The starting design is an antibody Fv: VH: QVQLVQSGAEVKKPGASVKVSCKAFGYTFTDYAIHWVRQAPGQGLEWVGWINPDSGGTNYAQKFQGRVTMTRDTSISTAYMELSRLRSDDTAVYYCARAWLHRKILGIWGQGTMVTVSS VL: DIQMTQSPSSVSASVGDRVTIACRASESVFDFLNWYQQRPGKAPQLLIYAADLLASGVPSRFSGSGSGTDFTLTINSLQPEDFATYYCQQVNSYPNTFGGGTKLEIK

Its target is the probable FAD-linked sulfhydryl oxidase FPV093 of Fowlpox virus: MDPRYWGSSFWIVIFIIITKFKHDIETCKRHLYNICKALPCAECKDHALQAIQKNNIMSSNDINYIYFFFISLYNNLVFNPERCIDIKKVKKLI

Predicted complex (target, then binder):
């Protein structure tokens, strides 16, 4: 499925998970991994899972690091410049 | 065969504008982003910005904000970059490049368009 | 904006040599980093993406490594066609800035 249809929804779900579980990082990471594994685009899924591995997301205990990683991942998956998140304007969660 | 073919070399005076075209072949034009990258003689690569050919949405490097306009005409599968209020330091080869759909990877490049700004 | 610093700016080497080129980001770009090769008079060509994944058709003598701020391109057993300029590019945030380039010259 074309990410132009689900990209904004992907970010909303990621943001909700991170904000809900920012104090339970192990649960947070499990949910985030499962969302990426379920992406309806095989290339997008492979990209997301590779990036999670290479950046040691599952072994991190830094919620801000995880947060900014998923912003960057989203910006790399999104096709529309107007829907990209401006990282310079994003504040740390904690 | 996927390719990007750019318009020919341009010679301009300071203060003028230039519009470079980039025609796409061999793929669905609206499915891939077009990035613009320039290279001054003997210098490195400098990212100018990108356009979504489907929506027409753009993002420009701050250095070019207010002087660059990226557009497209989907009926002829062509992207454009217009740079106004030209200065001698805008002299460069201007490249268009196609990015992969799900990554910001410039896999297909046009041949480049030399723009010379001299008085 | 994220500054990308390449070193060295140039290197002289012989066919068969091993060359290492460094790229440093002013802040973390995770693994969102690409490498390009530009032969004289030609447009750049994609070499490596996601820091360490070879683009289609790129010989295995090329390899990339790194994440975060420090990245390396390695060319094993240089061939005559490898004498070119190499650029890194971060694609973590806009503008998607390039490094200053490393020119690889025949000794």
């Amino acid at each position: 499925m074309d990410p132009r249809y689900w990209g904004s929804s992907f970010w909303i779900v990621i943001f909700i998970i991170i904000t809900k579980f920012k104090h339970d990082i192990e649960t947070c990471k499990r949910h985030l991994y499962n969302i990426c594994k379920a992406l309806p685009c095989a290339e997008c899924k492979d990209h997301a899972l590779q990036a999670i591995q290479k950046n040691n997301i599952m072994s991190s205990n830094d919620i801000n690091y995880i947060y900014f990683f998923f912003i960057s991942l989203y910006n790399n998956l999104v096709f529309n410049p107007e829907r990209c998140i401006d990282i310079k304007k994003v504040k740390k969660l904690i | 065969q996927v390719q990007l073919v750019q318009s020919g070399a341009e010679v301009k005076k300071p203060g003028a504008s230039v519009k470079v075209s980039c025609k796409a072949f061999g793929y669905t034009f609206t499915d891939y982003a077009i990035h613009w990258v320039r290279q001054a003689p003997g210098q490195g690569l400098e990212w100018v910005g990108w356009i979504n050919p489907d929506s027409g949405g753009t993002n420009y490097a701050q250095k070019f904000q207010g002087r660059v306009t990226m557009t497209r005409d989907t009926s002829i599968s062509t992207a454009y970059m217009e740079l106004s209020r030209l200065r001698s330091d805008d002299t460069a080869v201007y490249y268009c490049a196609r990015a992969w759909l799900h990554r910001k990877i410039l896999g297909i490049w046009g041949q480049g368009t030399m723009v010379t700004v001299s008085s | 904006d994220i500054q990308m610093t390449q070193s060295p700016s140039s290197v002289s080497a012989s066919v068969g040599d091993r060359v290492t080129i460094a790229c440093r980001a002013s802040e973390s770009v995770f693994d969102f980093l690409n490498w390009y090769q530009q032969r004289p008079g030609k447009a750049p060509q994609l070499l490596i993406y996601a820091a360490d994944l070879l683009a289609s058709g790129v010989p295995s003598r090329f390899s990339g490594s790194g994440s975060g701020t420090d990245f390396t391109l390695t060319i094993n057993s240089l061939q005559p066609e490898d004498f070119a300029t190499y650029y890194c590019q971060q694609v973590n945030s806009y503008p998607n800035t390039f490094g200053g380039g490393t020119k690889l010259e025949i000794k």

All structures and effects here are computed by modelling the interface, and none is measured. Binder residues carry H: or L: for the heavy or light chain, target residues have no prefix, and numbering is sequential along each chain.

The light chain rests L:F30 and L:F32 on a largely hydrophobic helical surface around F69, with aspartates pairing with K54. CDR-H2 covers the loop at F79 to P81, CDR-H3 reaches E43, C44 and H47, and heavy-chain aspartates meet R4. Each trial alters the template, meaning the best design so far.

## Trial 1

H:W50 lies against F79, N80 and P81, and L:F32 against F69, S72, L73 and N76. Would H:W50I + L:F32L bind more weakly than the template, or more strongly?

Prediction: More weakly, most likely. Isoleucine keeps only P81 and leucine only N76. The smaller side chains probably cover too little surface, though either change could be responsible.

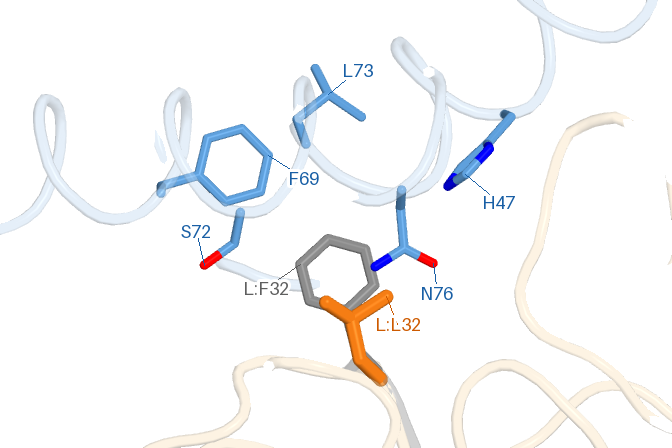
L:F32L near F69, S72, L73 and N76, with the old side chain gray, the new one orange and target residues blue. Dashes in these pictures mark polar contacts in a single prediction; the text follows the consensus of the predictions, so the two can differ.

## Trial 2

L:N92, in CDR-L3, hydrogen-bonds to S72. Is the L:N92V variant a weaker or stronger partner for the target?

Prediction: Apparently neither, so the template stands. Valine rests against S72, suggesting that compact packing can replace this hydrogen bond.

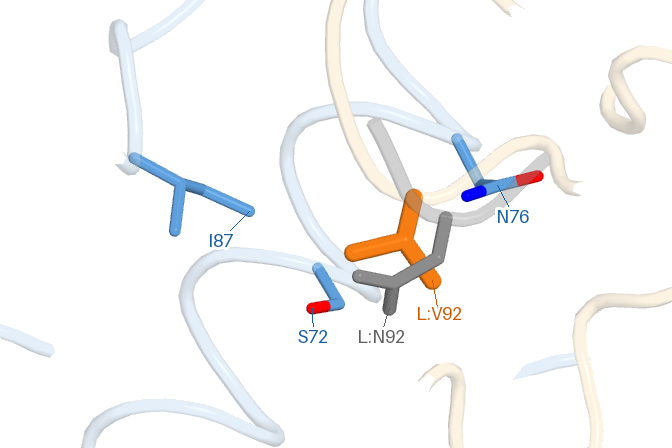
L:N92V with S72, N76 and I87.

## Trial 3

Neighbouring L:S93 only grazes I87. Would L:S93I be expected to raise or lower binding?

Prediction: Lower it, most likely. Isoleucine packs against I87, but H:W50 loses N80 and H:K104 loses N76. The added bulk may shift the heavy chain's seating.

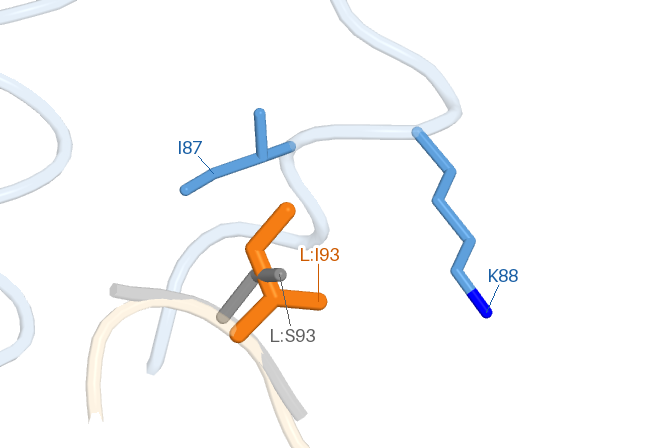
L:S93I beside I87 and K88.

## Trial 4

H:L101, in CDR-H3, leans on F79. Suppose H:L101R is introduced. What happens to binding?

Prediction: It likely improves, and this variant becomes the template. Arginine trades the F79 contact for a salt bridge with D2. A long, positive side chain seems to suit this spot within reach of an acidic group.

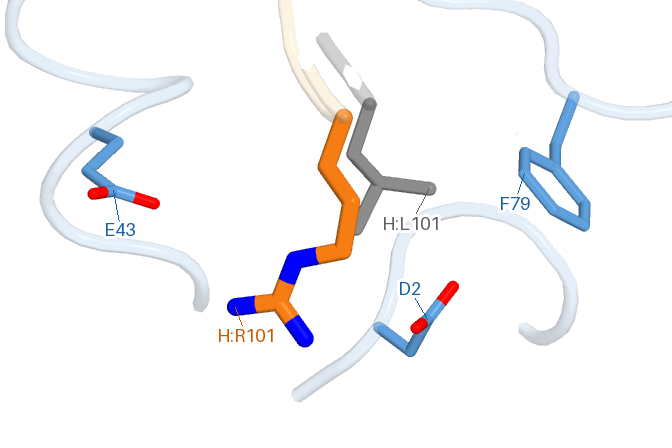
H:L101R with D2, E43 and F79.

## Trial 5

H:P53, in CDR-H2, sits at the fringe of F79. Would H:P53F bind more weakly than the template, or more strongly?

Prediction: More weakly, most likely. Phenylalanine finds no lasting partner, while H:H102 loses C44 and L:F32 loses F69. Proline's rigid backbone may help shape the loop.

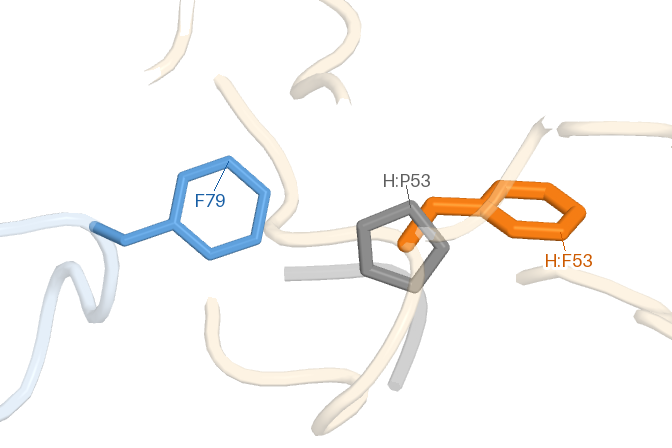
H:P53F and the target's F79.

## Trial 6

H:G57, in CDR-H2, brushes P81 and E82, while L:N92 bonds to S72. Is H:G57E + L:N92W a weaker or stronger partner?

Prediction: Far weaker, it appears. The binder cannot be placed reliably, so no contacts explain the loss. Tryptophan might crowd the helix, or glutamate might repel E82.

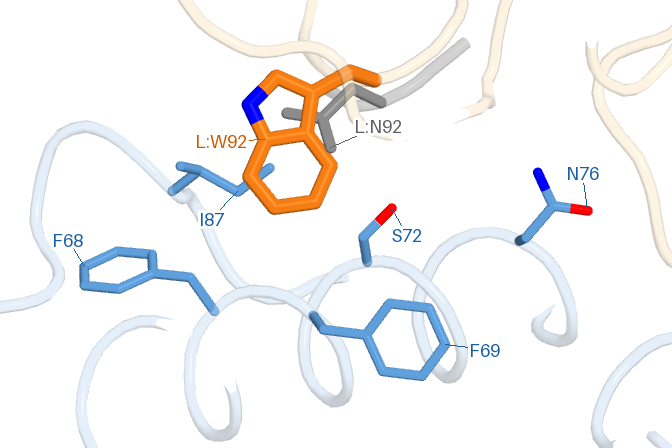
L:N92W with F68, F69, S72, N76 and I87.

## Trial 7

H:H102, in CDR-H3, nestles against E43 and C44, and its backbone bonds to H47. Relative to the template, would H:H102R raise or lower binding?

Prediction: Lower it sharply, most likely. Arginine pairs with D2 instead, close to the like-charged R4. H:R101 loses its own bridge to D2, and H:R103 its bond to Q50. Leaving the site at E43 and C44 seems to unsettle the loop.

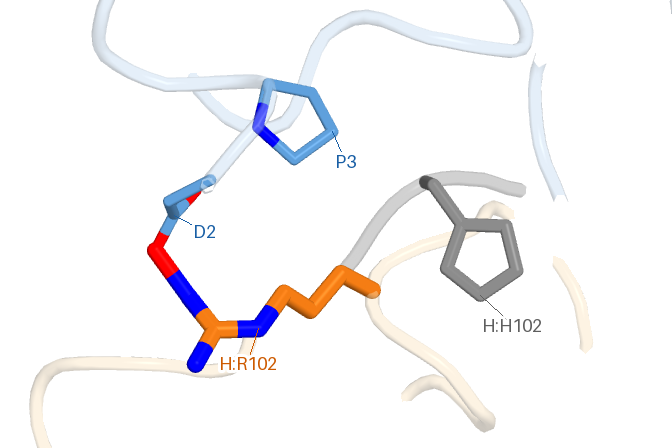
H:H102R near D2 and P3, with the old binder laid onto the new pose.

## Trial 8

H:W50 covers F79, N80, P81 and C84, H:R101 pairs with D2, and L:Y94 touches C84. Suppose H:W50L + H:R101K + L:Y94H is introduced. What happens to binding?

Prediction: Probably little change, and the template stays. Leucine meets P81 and E82, histidine keeps C84, and lysine merely skims L77 and V78. A new bond from H:N52 to E82 may offset the losses, and lysine does preserve the positive charge.

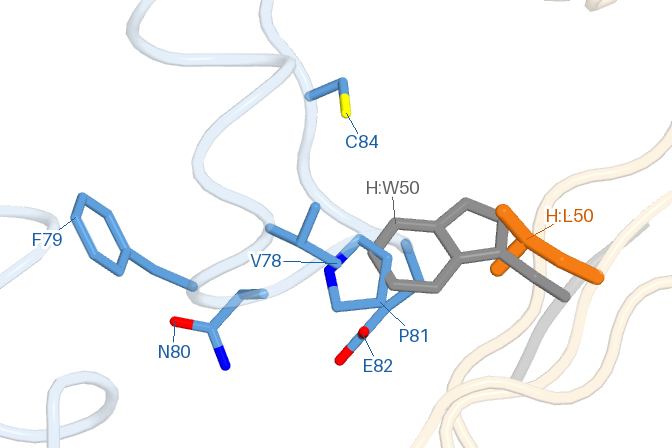
H:W50L beside F79, N80, P81, E82 and C84.

## Trial 9

L:F30, in CDR-L1, sits among N55, Y65, F68, F69 and S72. Would L:F30L bind more weakly than the template, or more strongly?

Prediction: More weakly, most likely. Leucine reaches only Y65 and F69, and L:F32 loses F69 and L73. This aromatic patch probably needs a broad, flat ring to fill it.

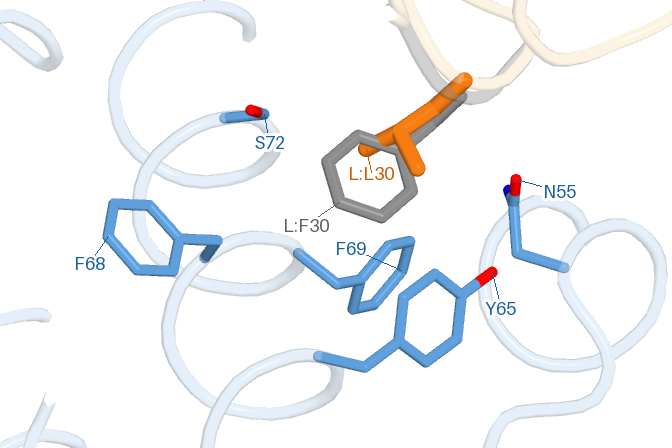
L:F30L among N55, Y65, F68, F69 and S72.

## Trial 10

H:A33, in CDR-H1, hardly reaches F79. H:K104 touches N76 and bonds to the V78 backbone, while L:D31 pairs with K54 and bonds to N55. Is H:A33V + H:K104R + L:D31S a weaker or stronger partner?

Prediction: Slightly stronger, it appears, and all three changes enter the template. Valine meets P81, arginine lies along N75 and N76, and serine touches K54 while keeping the N55 bonds. H:W50 and H:N52 exchange F79 for E82. Added packing may explain the gain, but no single change can be credited.

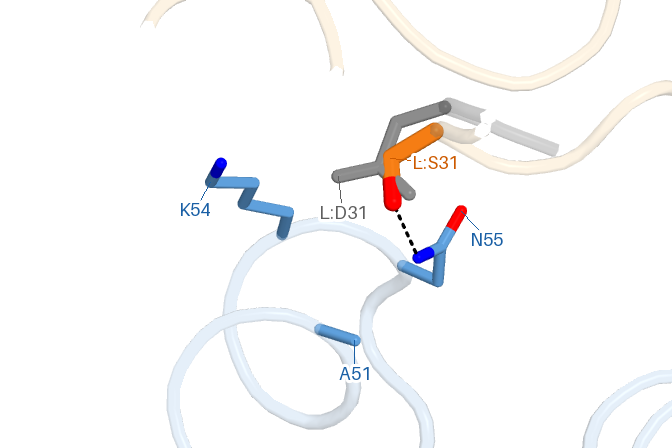
L:D31S with A51, K54 and N55.

## Trial 11

In this template H:D54, in CDR-H2, has no persistent target contact. Would H:D54K be expected to raise or lower binding?

Prediction: Neither; binding likely stays level, and aspartate is retained. Lysine comes near the positive R4, but may be flexible enough to limit repulsion.

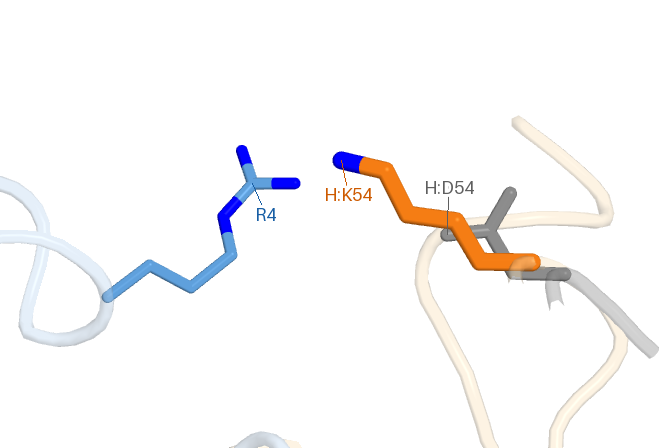
H:D54K and the target's R4.

## Trial 12

H:H102 bonds to E43 and rests on E43 and C44, while L:D52, in CDR-L2, forms a salt bridge with K54. Suppose H:H102N + L:D52L is introduced. What happens to binding?

Prediction: It probably weakens greatly. Asparagine moves to L77 and F79. Leucine touches K54 without pairing with its charge, and L:A50 loses its backbone bond there. Either change could be costly, though leaving E43 and C44 echoes trial 7.

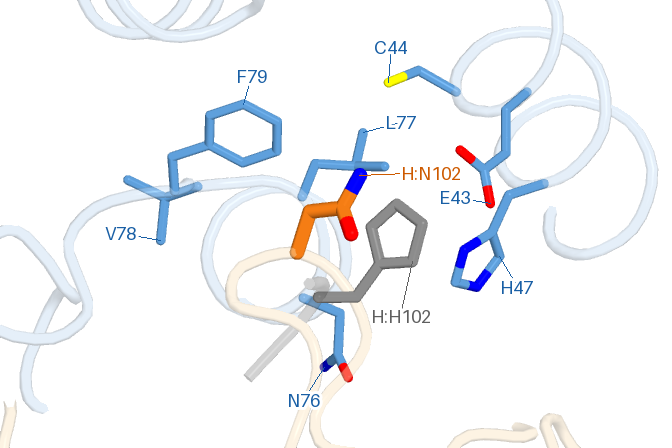
H:H102N with E43, C44, H47, L77 and F79.

## Trial 13

H:A99, in CDR-H3, makes no regular target contact, and L:L53, in CDR-L2, only skirts Q50 and K54. Would H:A99Q + L:L53D bind more weakly than the template, or more strongly?

Prediction: A little more strongly, most likely, and both changes are kept. Aspartate adds a salt bridge to K54, a plausible source of the gain. Glutamine finds no partner but could act indirectly, since H:H102 gains P3 and C41 while losing its hydrogen bond to E43.

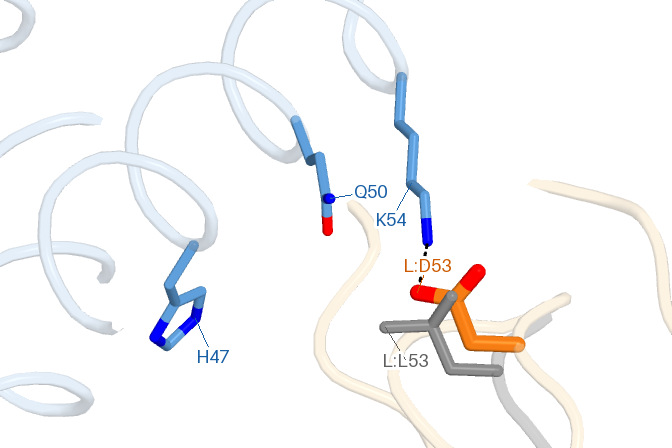
L:L53D with H47, Q50 and K54.

## Trial 14

H:H102 touches P3, C41, E43 and C44, with a backbone bond to H47. H:R103 lies against H47 and bonds to Q50. Is H:H102P + H:R103K a weaker or stronger partner?

Prediction: Apparently neither, so the template is unchanged. Proline fits against E43, C44, H47 and L77, lysine keeps H47 and pairs with E43, and H:R101 loses D2. Unlike arginine and asparagine at H:102, proline stays on E43 and C44, which may be why it is tolerated.

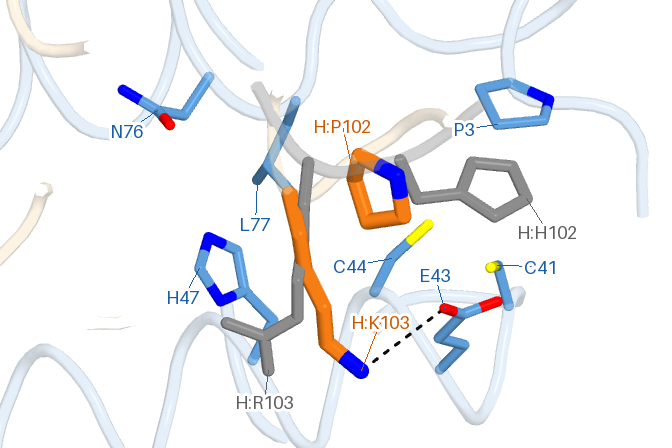
H:H102P + H:R103K with E43, C44, H47 and L77.

## Trial 15

H:Y32 has only a glancing contact with F79, as H:W100 does with E43, while L:F30 fills the patch around Y65, F68 and F69. Would H:Y32V + H:W100R + L:F30L raise or lower binding?

Prediction: Lower it, most likely. Valine remains peripheral and arginine pairs with E43, but leucine gives up F68 and S72, and L:F32 loses F69. Given trial 9, the missing L:F30 ring is the likeliest cause.

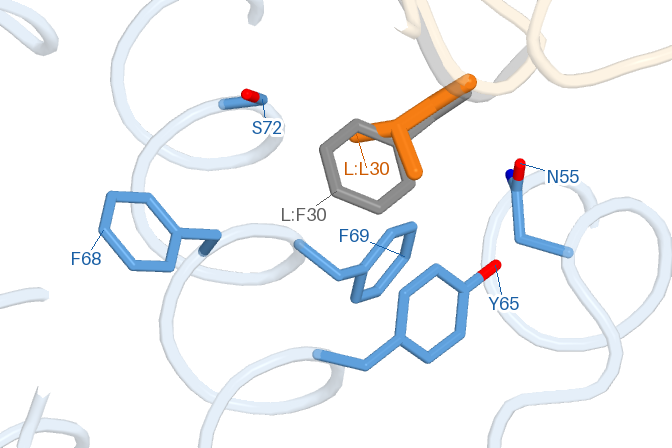
L:F30L beside N55, Y65, F68, F69 and S72.

## Trial 16

In the current template H:D54 forms a salt bridge with R4. Suppose H:D54K is introduced here. What happens to binding?

Prediction: Probably little change at all, and the template stands. Lysine sits near R4, and H:D31 also loses its bridge to it. New bonds from H:H102 to E43 and H:R103 to H47 may compensate, or the R4 bridges may contribute little.

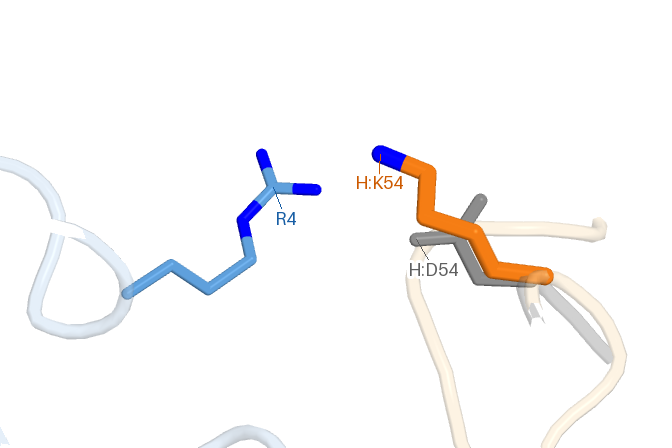
H:D54K next to R4.

## What the target wants

The best design carries H:A33V + H:A99Q + H:L101R + H:K104R + L:D31S + L:L53D, from trials 4, 10 and 13, and is predicted to bind far better than the start.

Its sequence is: VH: QVQLVQSGAEVKKPGASVKVSCKAFGYTFTDYVIHWVRQAPGQGLEWVGWINPDSGGTNYAQKFQGRVTMTRDTSISTAYMELSRLRSDDTAVYYCARQWRHRRILGIWGQGTMVTVSS VL: DIQMTQSPSSVSASVGDRVTIACRASESVFSFLNWYQQRPGKAPQLLIYAADDLASGVPSRFSGSGSGTDFTLTINSLQPEDFATYYCQQVNSYPNTFGGGTKLEIK

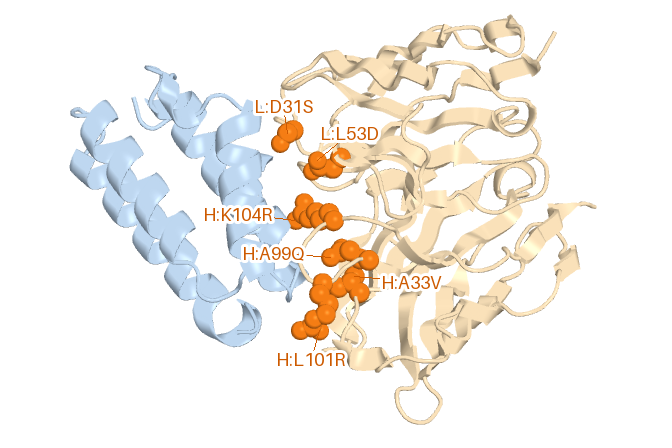
The final complex, with the target pale blue, the binder pale orange and side chains that differ from the start as orange spheres.

The predictions favor an aromatic ring at L:30, and probably at L:32, on the helical surface around F69. They favor a side chain at H:102 that stays against E43 and C44, as histidine does, and a positive residue over leucine at H:101, near D2. With less certainty, because the changes come in groups, they favor aspartates at L:52 and L:53 around K54, valine at H:33 against P81, arginine at H:104 along N75 and N76, and a small polar residue at L:31 for N55.

They disfavor extra bulk at L:93, phenylalanine in place of H:P53, arginine at H:102, and the pairs H:G57E + L:N92W and H:H102N + L:D52L, while the charge at H:54 matters little. A new salt bridge is not expected to rescue a design that loses its packing at L:30 or H:102.